Biochemist: The target is a bacterial BrnT family toxin, with this sequence: MPYKVKHGISFEEAQTVFYDNNALLIADPEHSNKNDNRFVMLGLSFNLRLLVVCHCYREGDIIRIISARKATKTEGKQYGGQL

The starting binder is a nanobody: EVQLVESGGGLVQPGGSLRLSCAASGFTFSVYAMSWVRQAPGKGLEWIGFINTGGNTNYNPSLKSLVTISRDNSKNTLYLQMNSLRAEDTATYYCAKGGFIFLGGDNPAMPGYWGQGTTVTVSS

In silico complex, binder last:
Amino acid sequence: MPYKVKHGISFEEAQTVFYDNNALLIADPEHSNKNDNRFVMLGLSFNLRLLVVCHCYREGDIIRIISARKATKTEGKQYGGQL
Amino acid sequence: EVQLVESGGGLVQPGGSLRLSCAASGFTFSVYAMSWVRQAPGKGLEWIGFINTGGNTNYNPSLKSLVTISRDNSKNTLYLQMNSLRAEDTATYYCAKGGFIFLGGDNPAMPGYWGQGTTVTVSS
Repeated sequence: MPYKVKHGISFEEAQTVFYDNNALLIADPEHSNKNDNRFVMLGLSFNLRLLVVCHCYREGDIIRIISARKATKTEGKQYGGQL
Repeated sequence: EVQLVESGGGLVQPGGSLRLSCAASGFTFSVYAMSWVRQAPGKGLEWIGFINTGGNTNYNPSLKSLVTISRDNSKNTLYLQMNSLRAEDTATYYCAKGGFIFLGGDNPAMPGYWGQGTTVTVSS
């Protein structure tokens, strides 16, 4: 079952984070596996909320969004873009 | 097409300083965050830091005292100033479009646009 609304963040809003030129792509290989390299995008949505968007890449270029939530205060400190 | 060309590498003595440059073309440099990463011989990628569009920087804590990232948007150029260099700083240094953080472990192939790198050797 897709997890799109558990934290009140729609799939559509999560997608908009990928247009933030200041977003941070975070690689965490210890939480990835051989068939599923997972990444986190930390960035602003079009609703001006700082989100953490867990995703992976399929077939080299297709993004599959796995989950999205609001960033914590600590995660917000990592984000260097203007809010 | 996006192009990133690093320069300024070379041989430097321990304790020395070096400034690397990254010339960017093929995109609007001023509206993107930019990163520096490095790879020592036989090791994985290590992030150095990034600079956002507003000039705010974030550094790998283990390198923070040794490095300064800056940018000149009028010249489409990203800079890495390195001081107090040590033998362990011997590596190929790459610039990259976008902000990147690596949390450890083996780094997979990262998406995005990278330069071909410039090599820094720190040796007596």

How does it sit on the toxin?

Structural biologist: All structures and binding effects here are computed, not measured. Numbering runs sequentially along each chain, without an antibody scheme. In the binder's CDR3 loop, Gly99, Ile101 and Leu103 pair backbone to backbone with a target strand at Leu25 and Ala27. CDR1 meets target Asn21, while CDR2 reaches target Asn22, Leu24, Gln78 and Gly80.

Biochemist: What do N56Q in CDR2 and I101V in CDR3 do together?

Structural biologist: Predicted affinity hardly changes, so the starting design stays. Binder residue 56 only grazes the target around Gly80 either way. Val101 keeps the backbone bonds to target Leu25 and Ala27 but, one carbon shorter, stops packing against target Ile26.

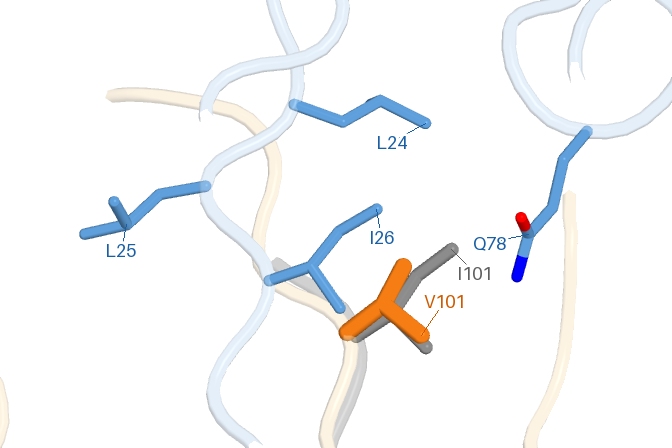
I101V, with the old side chain gray, the new one orange, and target Leu24, Leu25, Ile26 and Gln78 blue. The close-ups each come from a single predicted structure, whose polar contacts are dashed; the text goes by what most predictions agree on, which may be fewer bonds.

Biochemist: What about Y32L in CDR1?

Structural biologist: Predicted affinity falls. Binder Tyr32 rests against target Asn21, and leucine may be a poor substitute for its flat ring. The variant cannot be placed reliably, so its contacts are unknown.

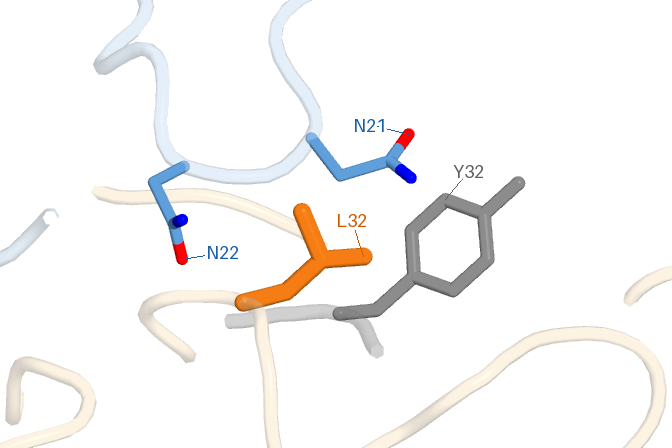
Y32L beside target Asn21 and Asn22.

Biochemist: And G99Y in CDR3?

Structural biologist: The calculation disfavors it. Binder Gly99 hydrogen-bonds to the backbone of target Leu25, and such a close approach may leave no room for a ring. That is an inference, since the variant's position is uncertain.

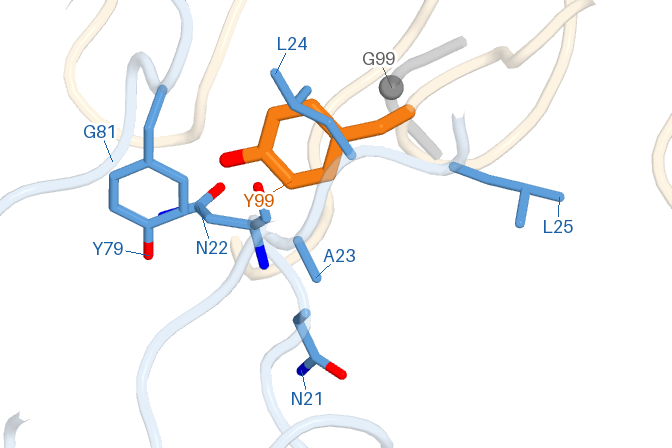
G99Y laid onto the earlier design's pose, near target Asn21 to Leu25.

Biochemist: How does A33L in CDR1 fare with P111R in CDR3?

Structural biologist: The predicted effect is negative. Binder Ala33 makes a backbone bond with target Asn21, while Pro111 lies against target Leu25, Phe39 and Tyr57. A charged arginine may suit that largely nonpolar patch poorly, or leucine may crowd CDR1. No dependable structure emerges, and neither edit can be blamed alone.

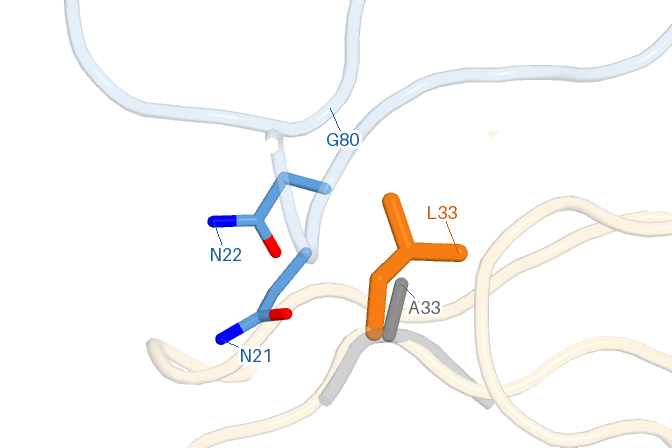
A33L with target Asn21, Asn22 and Gly80.

Biochemist: What happens with V31S in CDR1 and D106G in CDR3?

Structural biologist: Predicted affinity rises, making this the best design so far. The contacts don't explain why: binder residue 31 keeps its backbone bond to target Asn21, and residue 106 still just brushes target Pro29. Serine may suit the polar surroundings, or glycine may help CDR3 turn. Both edits carry forward.

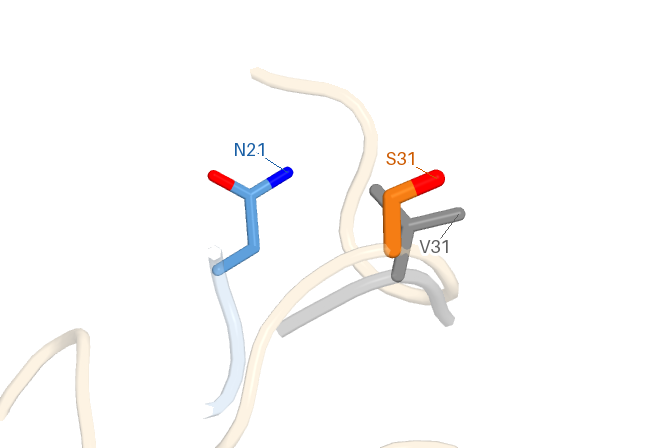
V31S next to target Asn21.

Biochemist: On that background, what does Y32A do?

Structural biologist: It is predicted to be damaging, and gives no trustworthy pose. Alanine removes the ring that lay against target Asn21. Since leucine also fares worse, this position probably benefits from tyrosine's broad aromatic face.

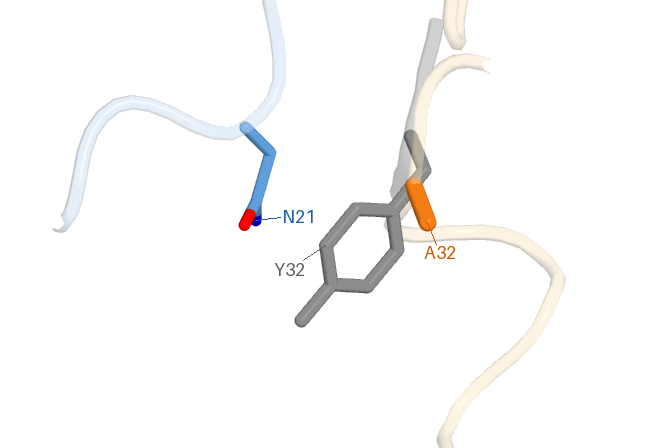
Y32A next to target Asn21.

Biochemist: How about G99L?

Structural biologist: Predicted affinity falls sharply. The complex cannot be modelled with confidence, but leucine, like tyrosine, adds bulk where the binder's backbone meets target Leu25. Crowding would explain both results.

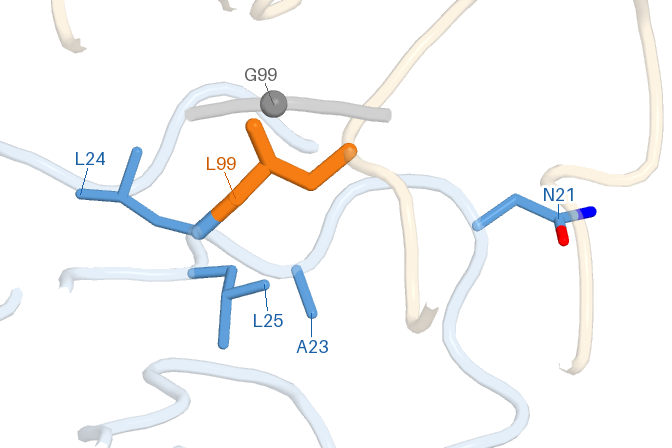
G99L among target Asn21, Ala23, Leu24 and Leu25.

Biochemist: And N56D in CDR2?

Structural biologist: Predicted affinity decreases. Binder Asn56 has no consistent contact in the best design so far, and aspartate only skims target Gly81. Elsewhere, binder Met110 loses its packing against target Phe39. Neutral glutamine is tolerated in the earlier pair, so the negative charge may be the problem.

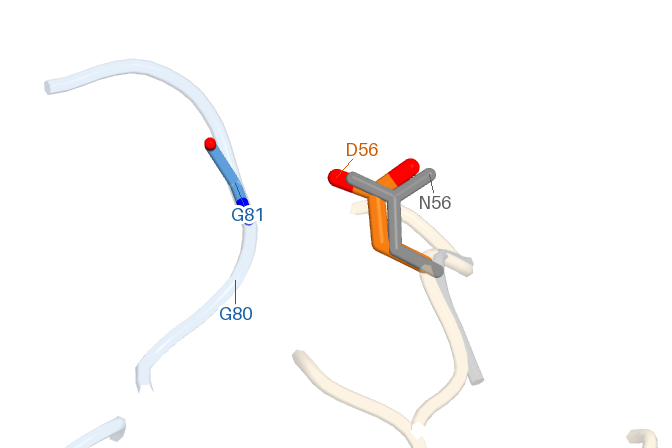
N56D near target Gly80 and Gly81.

Biochemist: What does F102V do in CDR3?

Structural biologist: This edit is favored by the calculation and is kept. Phenylalanine makes only glancing contact with target Ala27; valine lightly touches both Ala27 and Pro29. Binder Ile101 gains packing against target Ile26, though binder Met110 loses it against target Leu25. Valine's branched side chain favors an extended backbone, which may help this stretch pair with the target strand.

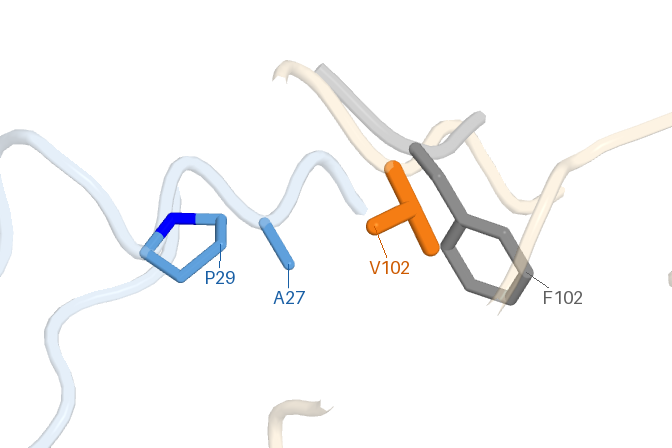
F102V with target Ala27 and Pro29.

Biochemist: And G104P, further along that loop?

Structural biologist: The predicted effect is positive, so proline joins the best design so far. Glycine has no stable contact, whereas proline grazes target Pro29 and Glu30. Binder Leu103 stops packing against target Ile26. With so little contact gained, the benefit may come from proline restricting the loop to a suitable shape.

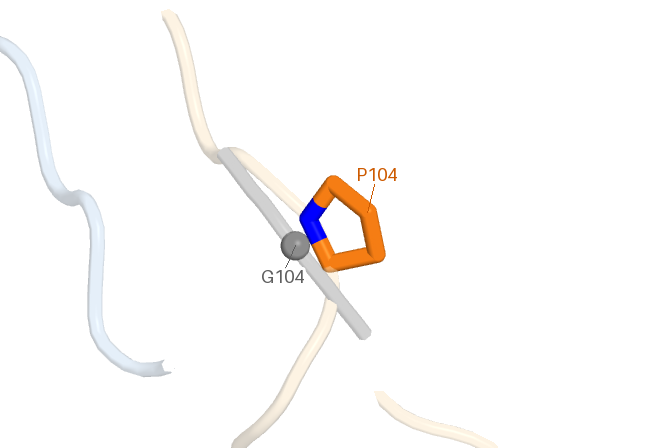
G104P, with no target residue close enough to be drawn.

Biochemist: Back in CDR1, what about S31D?

Structural biologist: It is predicted to be tolerated, with no clear gain, so serine stays. Both residues bond to target Asn21 through their backbone, which may be why one small polar side chain can replace another.

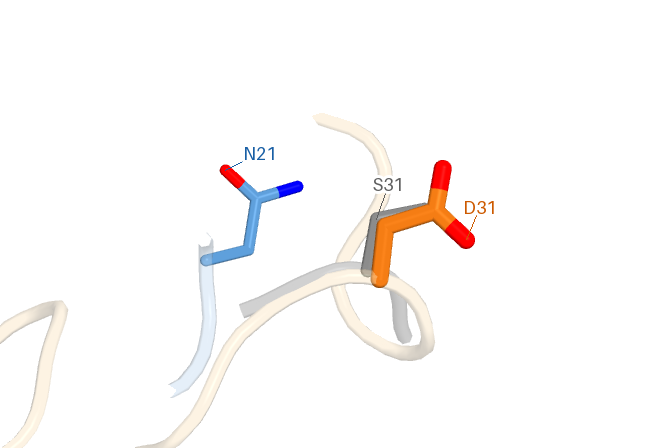
S31D beside target Asn21.

Biochemist: How do I101M and P108V fare together in CDR3?

Structural biologist: Predicted affinity decreases. Binder Met101 keeps the backbone bonds and the contact with target Gln78, but packs against target Leu24 instead of Ile26. Binder residue 108 trades target Pro29 for Ala27 and Phe39. Binder Val102 and Leu103 also gain packing, against target Ala27 and Ile26 respectively. Losing isoleucine's branching or proline's rigidity might outweigh those gains, but the two edits cannot be separated.

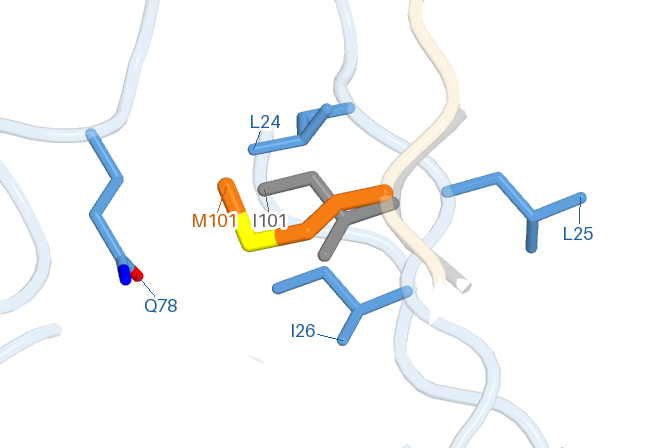
I101M with target Leu24, Leu25, Ile26 and Gln78.

Biochemist: What about G105P in the same loop?

Structural biologist: It is strongly disfavored by the calculation. Glycine lightly touches target Pro29 and Glu30, while proline holds no lasting contact. Binder Leu103 also loses its packing against target Asp28, as does binder Met110 against target Ala27. The loop may need a backbone shape here that proline cannot adopt.

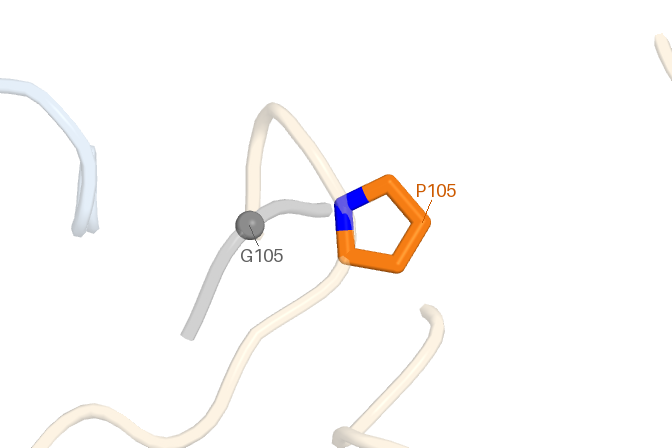
G105P, with the old binder laid onto the new pose and no target residue near enough to draw.

Biochemist: And P104S?

Structural biologist: The predicted effect is negative, so proline stays. In place of proline's faint contacts, serine hydrogen-bonds to target Asp28 and the backbone of Glu30, and packs against Glu30. Binder Leu103 even regains target Ile26. The contacts don't account for the result, but proline outranking both glycine and serine suggests that rigidity matters more here.

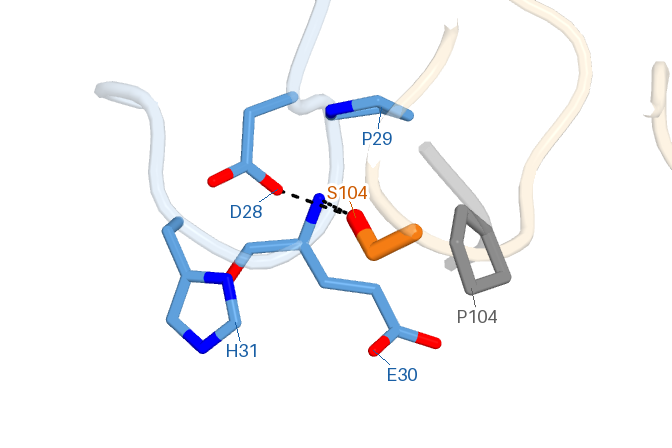
P104S with target Asp28, Pro29, Glu30 and His31.

Biochemist: What does G99Y do now that CDR3 has changed?

Structural biologist: It is predicted to be severely damaging, and again the binder has no reliable placement. The other edits apparently make no room for a ring where binder Gly99 bonds to target Leu25.

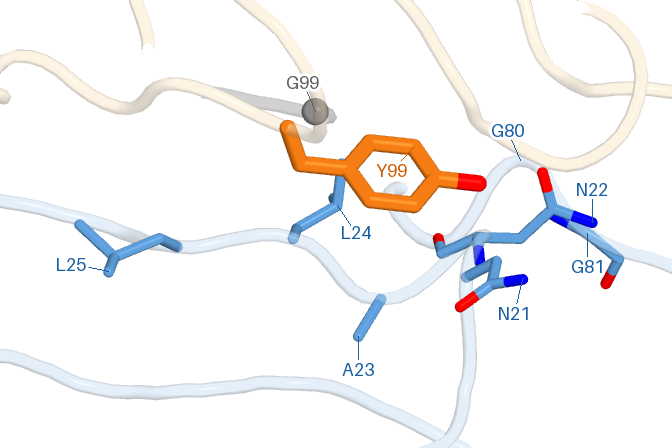
G99Y laid onto the earlier design's pose, near target Asn21 to Leu25, Gly80 and Gly81.

Biochemist: How about S31F in CDR1?

Structural biologist: Predicted affinity falls steeply. The backbone bond to target Asn21 survives, and binder Leu103 gains packing against target Ile26, so the contacts offer no explanation. Given that serine and aspartate perform alike, a large nonpolar ring may be ill suited beside this polar target loop.

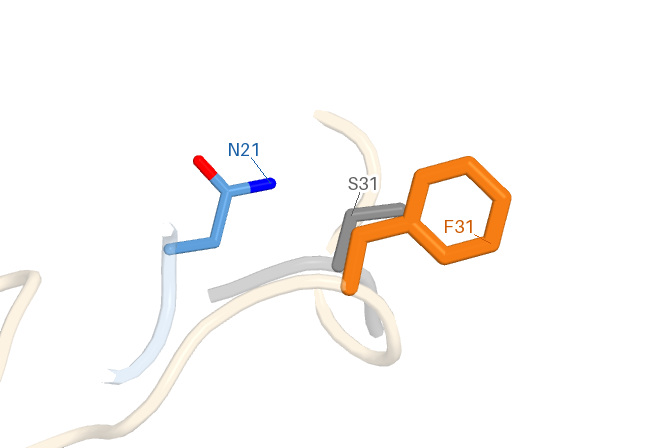
S31F beside target Asn21.

Biochemist: Which design comes out best overall?

Structural biologist: The one carrying V31S, F102V, G104P and D106G. The calculation favors it over the start by a wide margin, and its interface is confidently modelled. Its sequence is: EVQLVESGGGLVQPGGSLRLSCAASGFTFSSYAMSWVRQAPGKGLEWIGFINTGGNTNYNPSLKSLVTISRDNSKNTLYLQMNSLRAEDTATYYCAKGGFIVLPGGNPAMPGYWGQGTTVTVSS

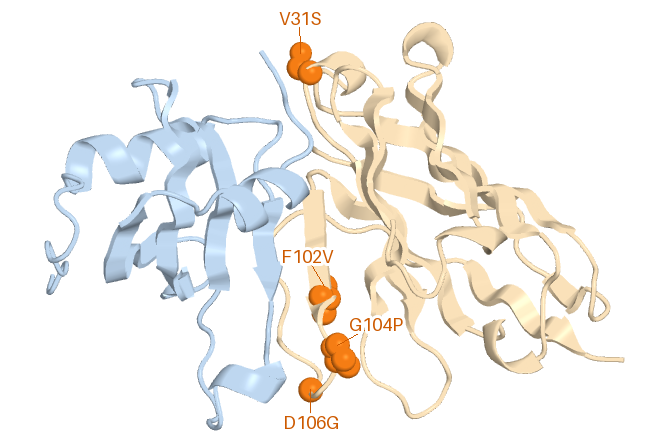
The whole final complex, with the target pale blue, the binder pale orange, and side chains that differ from the start as orange spheres.

Biochemist: So what does this target want from a binder?

Structural biologist: The predictions favor a CDR3 that pairs with the backbone of target Leu25 and Ala27 through binder Gly99, Ile101 and Leu103. Nonpolar side chains surround that pairing: binder Phe100, Ile101, Pro108, Met110 and Pro111 together cover target Leu25, Ile26, Ala27, Pro29, Phe39 and Tyr57. Within the loop, the preference is for compact valine at 102, rigid proline at 104 and glycine at 105; glycine at 106 is supported only alongside V31S.

In CDR1, the favored arrangement around target Asn21 is a small polar residue at 31, tyrosine at 32 and the backbone bond from Ala33. In CDR2, Phe50 covers target Leu24, while Asn52, Thr53 and Asn58 hydrogen-bond to target Gly80, Asn22 and Gln78, though no variant tests those binder positions.

The predictions argue against bulk at binder position 99, phenylalanine at 31, losing the ring at 32, aspartate at 56 and proline at 105. As serine at 104 shows, extra hydrogen bonds alone need not raise predicted affinity.